Substitutions in a nanobody against ribonuclease VapC

Target, ribonuclease VapC from the Terrabacteria group: MLVLDANVVLPACASDDGFARFSGEPLAAPPLMWSEVMAALHLGLTRRIIDREGAELSLQRLEGCPISTRSPRSLRREAWRIADVLGMGRTYDAEYLALASLLGCRLVTLDGRLRRGADSLGFVIGPEELGR

Starting nanobody, numbered sequentially along the chain: EVQLVESGGGLVQPGGSLRLSCAASGSTYIYQIMAWYRQAPGKGRELVAGIFSPERLNYADSVKGRFTISRDNAKNTLYLQMNSLRPEDTAVYYCAFLAWERSKRGLVEYWGQGTLVTVSS

Modelled complex:
């Protein structure tokens, strides 16, 4: 089981076999992940960084991706607690951390600041650490 | 604060080449979405080339076959190789990085200050 940050999901949707690196692992994300990926994909199209054909293909891959949305009833309270403990002013990162904590699994992220700020939790990794 | 610094602009004759660089500093976030834009005097800013993912590159029709965008993730640096330059390529070139900054505002665009490219005989 892995919880995926939106910044891992988006490039995976923009690649043909971008989810292959997670093969054999059930994939999960909080509901927030979907909103963030959609927003980044649409902004990339608006800014012409990706063309319409590529954006439509990425959207199709997102809709069919092997990620389970998980929102356990304690998710919001756990996110509140983690944000307090880590001194976070906003709870958005804490939602990802909370889901990984409640599921007893690792969070995969490309955000180095998040990885360092949550190092004491012991379950936040970069994609390069997969297979350890 | 993340800062983007462009370099490599200058004066070049038609048919010449230049290589632009854009270095990101002040962040350990690995940027995945990067682009070059340009703005000629009196005109709007337009996309030149973008990297949405390693397999998803986009080029303006006017530069296809002449310009190549690339990146060095280890150095957090974006490049634009410009060949067969034409007078209509004269513009200020800007780099942009798109990143999540959930501690601030969510999705954020970072822009460089620009580097001037002049193509003239």
């Amino acid at each position: 089981m892995l919880v995926l940050d939106a910044n891992v999901v988006l490039p995976a949707c923009a690649s043909d076999d971008g989810f292959a690196r997670f093969s054999g692992e059930p994939l999960a994300a909080p509901p927030l992940m979907w909103s963030e990926v959609m927003a980044a994909l649409h902004l990339g199209l608006t800014r012409r960084i990706i063309d319409r054909e590529g954006a439509e293909l990425s959207l199709q891959r997102l809709e069919g991706c092997p990620i389970s949305t998980r929102s356990p009833r304690s998710l919001r309270r756990e996110a509140w607690r983690i944000a307090d403990v880590l001194g976070m002013g906003r709870t958005y990162d804490a939602e990802y951390l909370a889901l990984a904590s409640l599921l007893g699994c690792r969070l995969v992220t490309l955000d180095g600041r998040l990885r360092r700020g949550a190092d004491s939790l012991g379950f936040v990794i970069g994609p390069e650490e997969l297979g350890r | 604060e993340v800062q983007l610094v462009e370099s490599g602009g200058g004066l070049v004759q038609p048919g010449g080449s230049l290589r632009l660089s854009c270095a990101a500093s002040g962040s350990t976030y690995i940027y995945q979405i990067m682009a070059w834009y340009r703005q000629a005097p009196g005109k709007g800013r337009e996309l030149v080339a973008g990297i949405f993912s390693p397999e998803r590159l986009n080029y303006a029709d006017s530069v296809k076959g002449r310009f190549t965008i690339s990146r060095d993730n280890a150095k957090n640096t974006l490049y634009l190789q410009m060949n067969s330059l034409r007078p209509e390529d004269t513009a200020v070139y800007y780099c942009a990085f798109l990143a999540w900054e959930r501690s601030k505002r969510g999705l954020v665009e970072y822009w460089g200050q620009g580097t001037l490219v002049t193509v003239s005989s």

All structures and effects described here come from computation, not experiment.

1. The starting nanobody is the first template. Its A35 rests against target I49, while N58 and K104 hydrogen-bond with target R48 and R90 through backbone atoms. What are A35→I, N58→Y and K104→D together likely to do to binding?

Result: Likely diminish it greatly, so the template stays. I35 and Y58 both meet target I49, but the hydrogen bonds at 58 and 104 disappear, as do those from binder Y37 and S53. Crowding around I49 may be responsible.

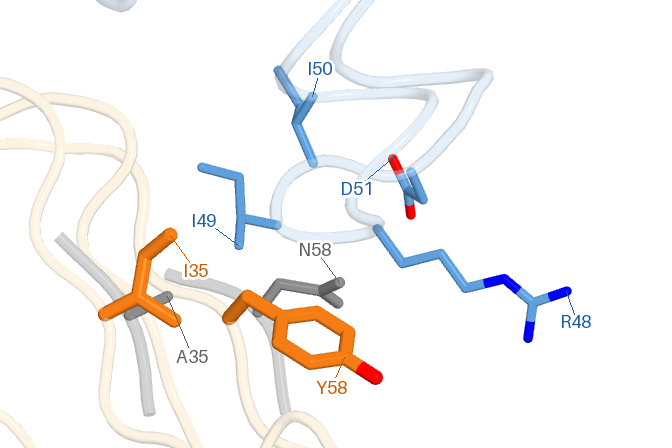
N58→Y and A35→I beside target R48, I49, I50 and D51, with old side chains gray, new ones orange and target residues blue. Dashes in these pictures mark polar contacts in a single prediction; the description keeps to bonds found in a majority of the models.

2. Binder R56 touches target A14, I50 and G54, near the like-charged R61. Explain whether the R56→M mutant gains or loses predicted affinity compared with the template.

Result: Neither; predicted affinity is about conserved, and the template stays. M56 lies against target G54 and L57. Relief from repulsion may offset the contacts given up.

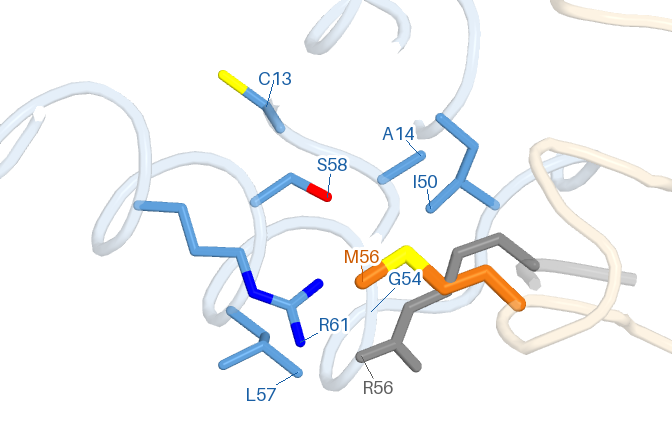
R56→M with target A14, I50, G54, L57 and R61.

3. Binder E55 contacts target S15 and D16, N58 bonds to the R48 backbone, and L107 lies on A40 and L43. Do E55→R, N58→Y and L107→Y confer improved recognition?

Result: No, predicted recognition worsens sharply, and the mutant is dropped. It docks differently: R55 approaches the positive target R61, Y58 finds no lasting partner, and Y107 reaches target A40, G44 and I49. Repulsion and added bulk could both contribute.

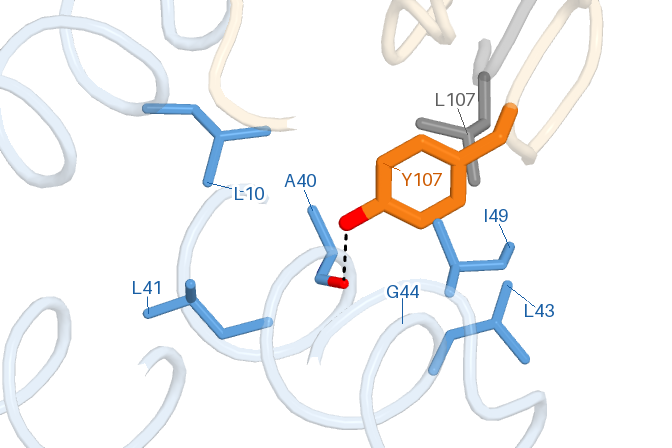
L107→Y with target A40, L43, G44 and I49, the template overlaid on the mutant's pose.

4. Binder I51 grazes target I49, L107 covers A40 and L43, and E109 touches L43 and forms a salt bridge with R47. What are I51→V, L107→H and E109→A likely to do to binding?

Result: Likely diminish it; the template stands. The pose shifts, H107 sits against target A40 and I49, and neither V51 nor A109 keeps a steady contact. Losing the salt bridge and the cover over L43 is a plausible cause.

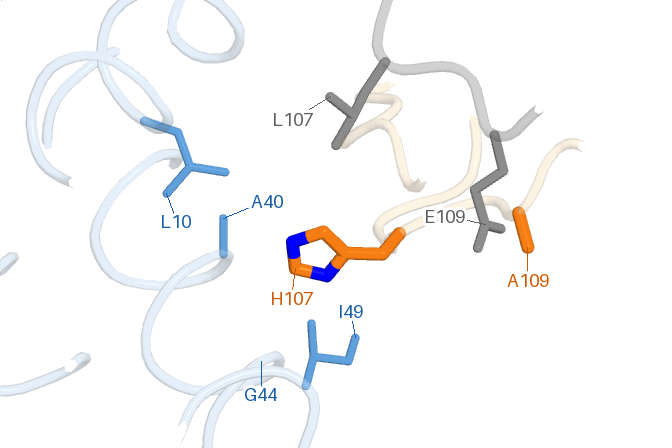
L107→H and E109→A near target A40, G44 and I49, the template overlaid on the mutant's pose.

5. Binder I30 leans on target L110, and R105 only brushes R90. Explain whether the mutant with I30→N and R105→G gains or loses affinity.

Result: It gains predicted affinity and becomes the template. N30 still touches target L110, while binder R102 and S103 add hydrogen bonds to target Y96 and R90. Glycine may let CDR3 settle and remove a repulsion with R90, although neither substitution is tested alone.

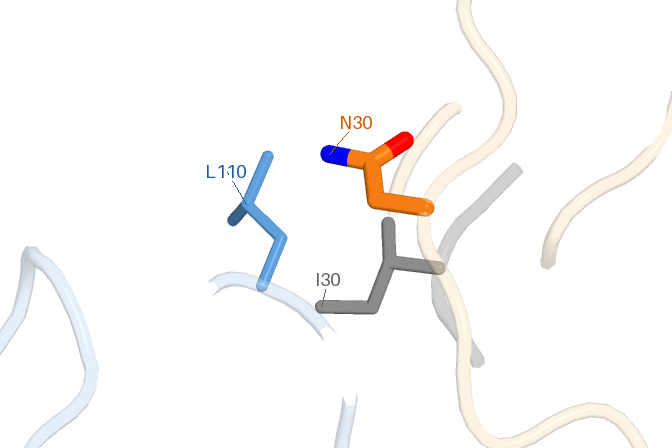
I30→N beside target L110.

6. In this template, binder K104 makes only glancing contact with target R90. Does K104→D confer improved recognition?

Result: No, predicted recognition worsens, so lysine stays. Despite its complementary charge, D104 forms no salt bridge with R90. Binder T28 loses contact with target R116, but the contacts do not clearly explain the decline.

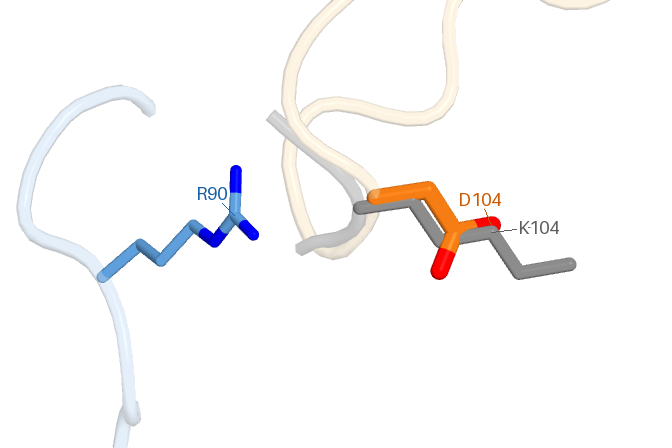
K104→D beside target R90.

7. In CDR3, L98 touches target L43 and I49, W100 spans A6, N7, L10, E36 and A40, and S103 makes a backbone hydrogen bond to R90. What are L98→I, W100→I and S103→D likely to do to binding?

Result: Likely enhance it, and all are carried forward. I98 keeps the same partners, I100 retains target A6, E36 and A40, and D103 adds a salt bridge to target R113. That bridge may help, but its share is unknown. Tryptophan's bulk appears dispensable here.

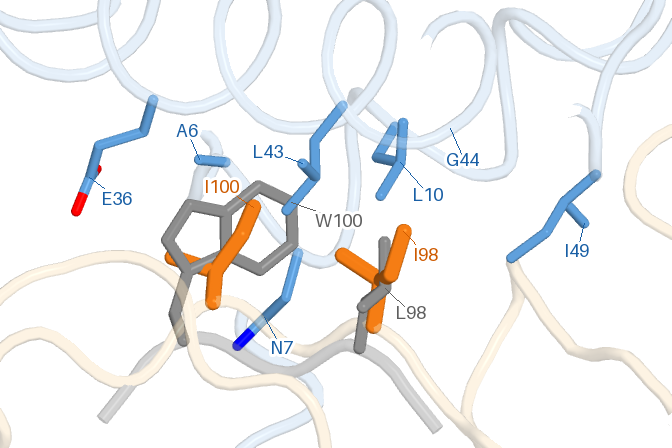
W100→I and L98→I with target A6, N7, L10, E36, L43 and I49.

8. Binder Q32, in CDR1, rests on target P11. Explain whether the Q32→V mutant gains or loses affinity.

Result: Neither; modelled affinity is about the same, and Q32 stays. Valine touches target L10 as well as P11, but this extra nonpolar contact seems to be worth little.

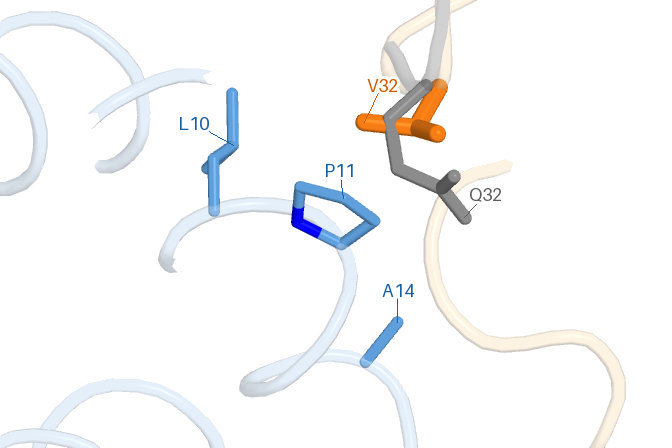
Q32→V with target L10, P11 and A14.

9. Binder F52 nestles among target L10, C13, A14, L41 and I50, and N58 bonds to the R48 backbone. Do F52→E and N58→Y confer improved recognition?

Result: No, predicted recognition worsens, and neither is kept. E52 retains only target A14 and I50, while Y58 trades its hydrogen bond for contact with target I49, I50 and D51. A carboxylate probably suits this hydrophobic pocket poorly, though N58→Y could share the blame.

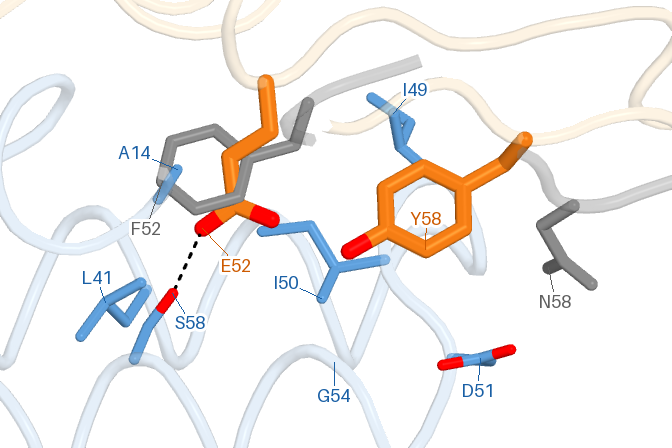
F52→E and N58→Y with target A14, L41, I49, I50 and D51.

10. Binder G50, in CDR2, just reaches target I49. What is G50→I likely to do to binding?

Result: Likely diminish it greatly; glycine stays. The isoleucine itself makes little contact, yet the pose shifts and binder I33 loses target L10, A40 and I49. There is probably no room for a bulky side chain here.

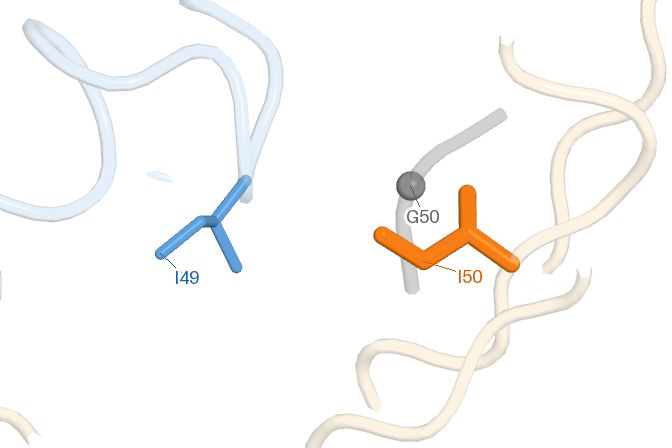
G50→I beside target I49.

11. Binder R56 now forms salt bridges with target D51 and E53. Binder R102 pairs with target D5, E36 and D93 and lies against Y92 and Y96. Explain whether the mutant with R56→K and R102→M gains or loses affinity.

Result: It loses predicted affinity and is set aside. K56 touches target E53 and G54, and M102 touches L32, E36 and Y92, but their salt bridges are gone. Leaving the acidic cluster without R102 is the likelier cause, since position 56 tolerated methionine in an earlier template.

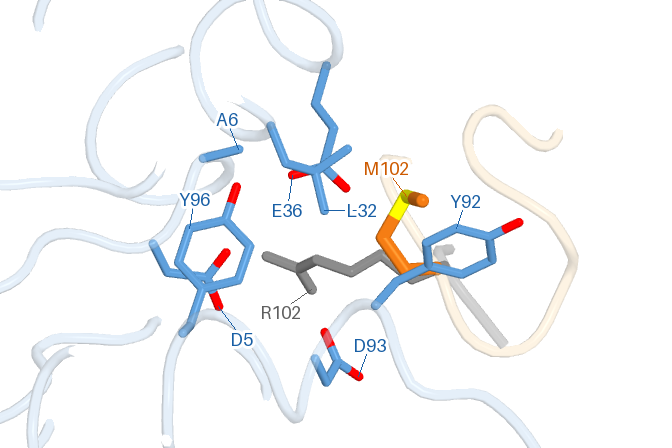
R102→M with target D5, E36, Y92, D93 and Y96.

12. Binder Y29, in CDR1, lies against target L110 and D111. Does Y29→I confer improved recognition?

Result: No; predicted recognition is essentially unaffected, and Y29 remains. Isoleucine keeps only D111, suggesting that the ring's contact with L110 contributes little.

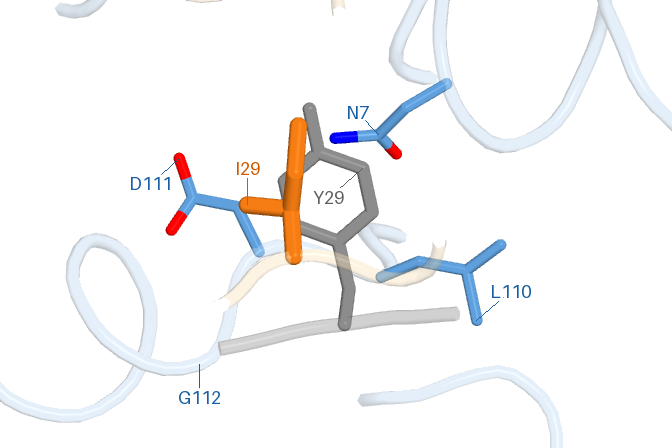
Y29→I with target N7, L110, D111 and G112.

13. Binder S53 touches target A14 and hydrogen-bonds to its backbone. What is S53→W likely to do to binding?

Result: Likely nothing, and the template is unchanged. W53 loses the bond and only skims target P11 and A14. New contacts from binder E55, R56 and N58 may compensate.

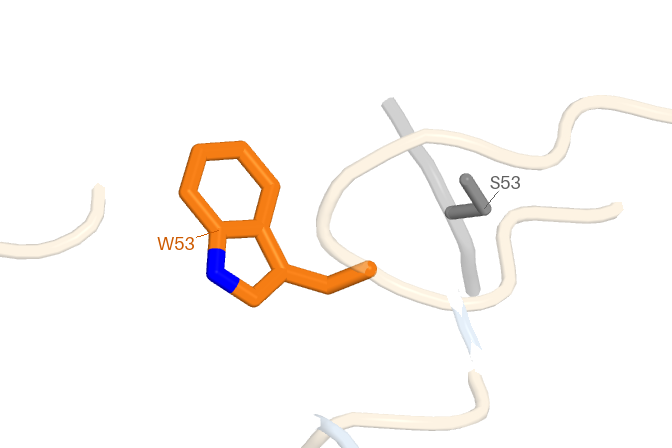
S53→W, the template overlaid on the mutant's pose, with no target residue near enough to draw.

14. Binder M34 grazes target I49, L107 covers A39, A40 and L43, and E109 touches L43 while pairing with R47. Explain whether the mutant with M34→Y, L107→M and E109→D gains or loses affinity.

Result: It loses a great deal of predicted affinity and is dropped. M107 keeps the same partners, and D109 keeps the salt bridge but misses target L43. Binder I33 loses target L10 and A40. Position 34 usually points into a nanobody's core, so tyrosine might distort CDR1, but the cause is not isolated.

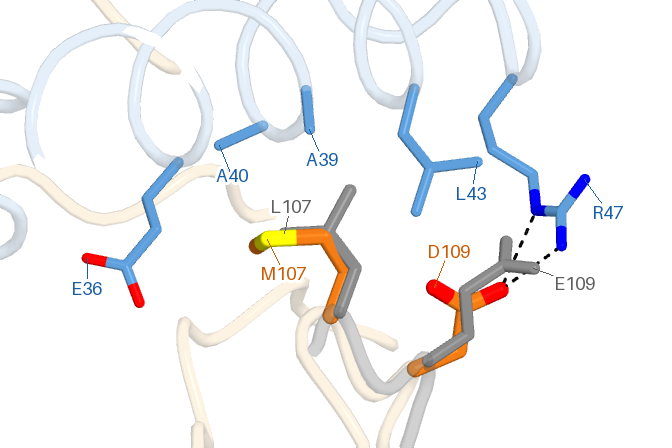
L107→M and E109→D with target A39, A40, L43 and R47.

15. Binder D103 has a backbone hydrogen bond to target R90 and a salt bridge with R113. Does D103→Y confer improved recognition?

Result: Yes, predicted recognition improves, and this mutant becomes the template. Y103 preserves the backbone bond and lies against R113, although binder E101 now sits near the like-charged target D111. Aromatic packing against arginine seems to serve better here than charge pairing.

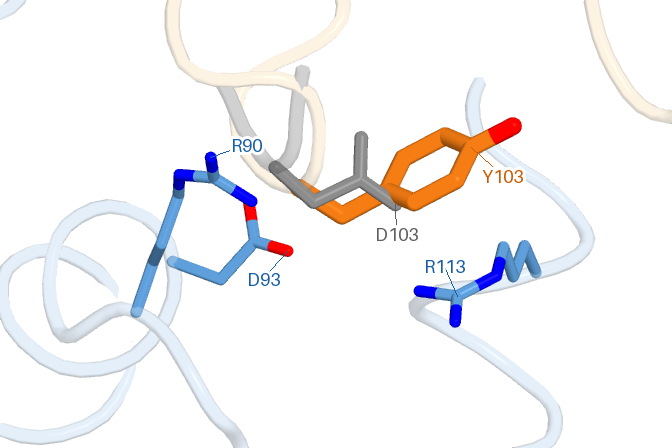
D103→Y with target R90, D93 and R113.

16. Binder I33 touches target L10, A40 and I49, I51 brushes I49, and L107 covers A39, A40 and L43. What are I33→L, I51→L and L107→F likely to do to binding?

Result: Likely diminish it, so the template stays. L33 additionally reaches target I50, F107 reaches E36, and L51 remains marginal. Meanwhile binder Y29, L47 and S53 lose contacts. The altered shapes may disturb a close fit despite their longer reach.

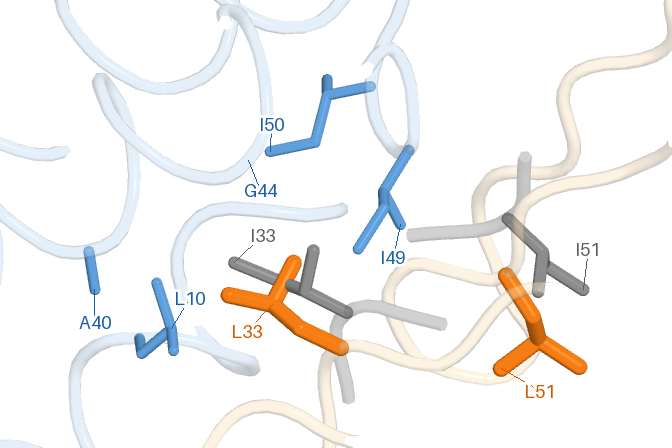
I33→L and I51→L with target L10, A40, I49 and I50.

The best design is mutant 15, predicted to bind far better than the start. It carries I30→N, L98→I, W100→I, S103→Y and R105→G.

Final sequence: EVQLVESGGGLVQPGGSLRLSCAASGSTYNYQIMAWYRQAPGKGRELVAGIFSPERLNYADSVKGRFTISRDNAKNTLYLQMNSLRPEDTAVYYCAFIAIERYKGGLVEYWGQGTLVTVSS

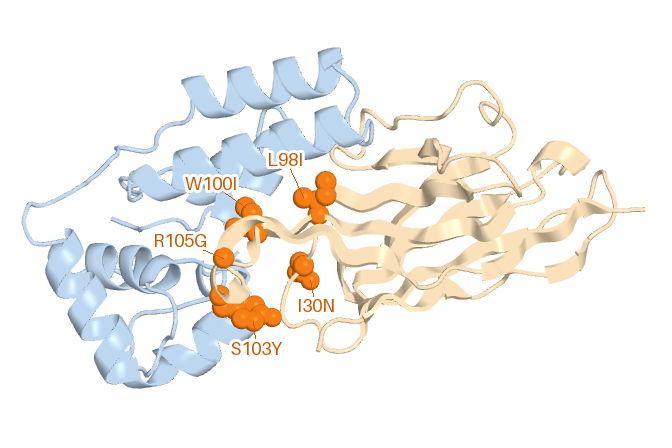
The final complex, with the target pale blue, the binder pale orange and side chains that differ from the start as orange spheres.

Against VapC, the predictions favor a close-fitting hydrophobic centre: binder F52 in the pocket around target L10, A14 and L41, with aliphatic residues at 33, 98, 100 and 107 over target A40, L43 and I49. Around it, they favor arginine at binder 102 for the acidic cluster of target D5, E36 and D93, glutamate at 109 for target R47, and asparagine at 58 for the R48 backbone, although these preferences come from combined substitutions. Tyrosine at 103, against target R113, has direct support from a single substitution. N30 and G105 are favored as a pair.

Binder positions 29, 32, 53 and 56 tolerate the replacements tried alone, without predicted gain. The clearest things to avoid are bulk at binder G50 and aspartate at 104. Every mutant that replaces F52, N58, R102, L107 or E109 is also predicted to bind less well, though always with other substitutions present.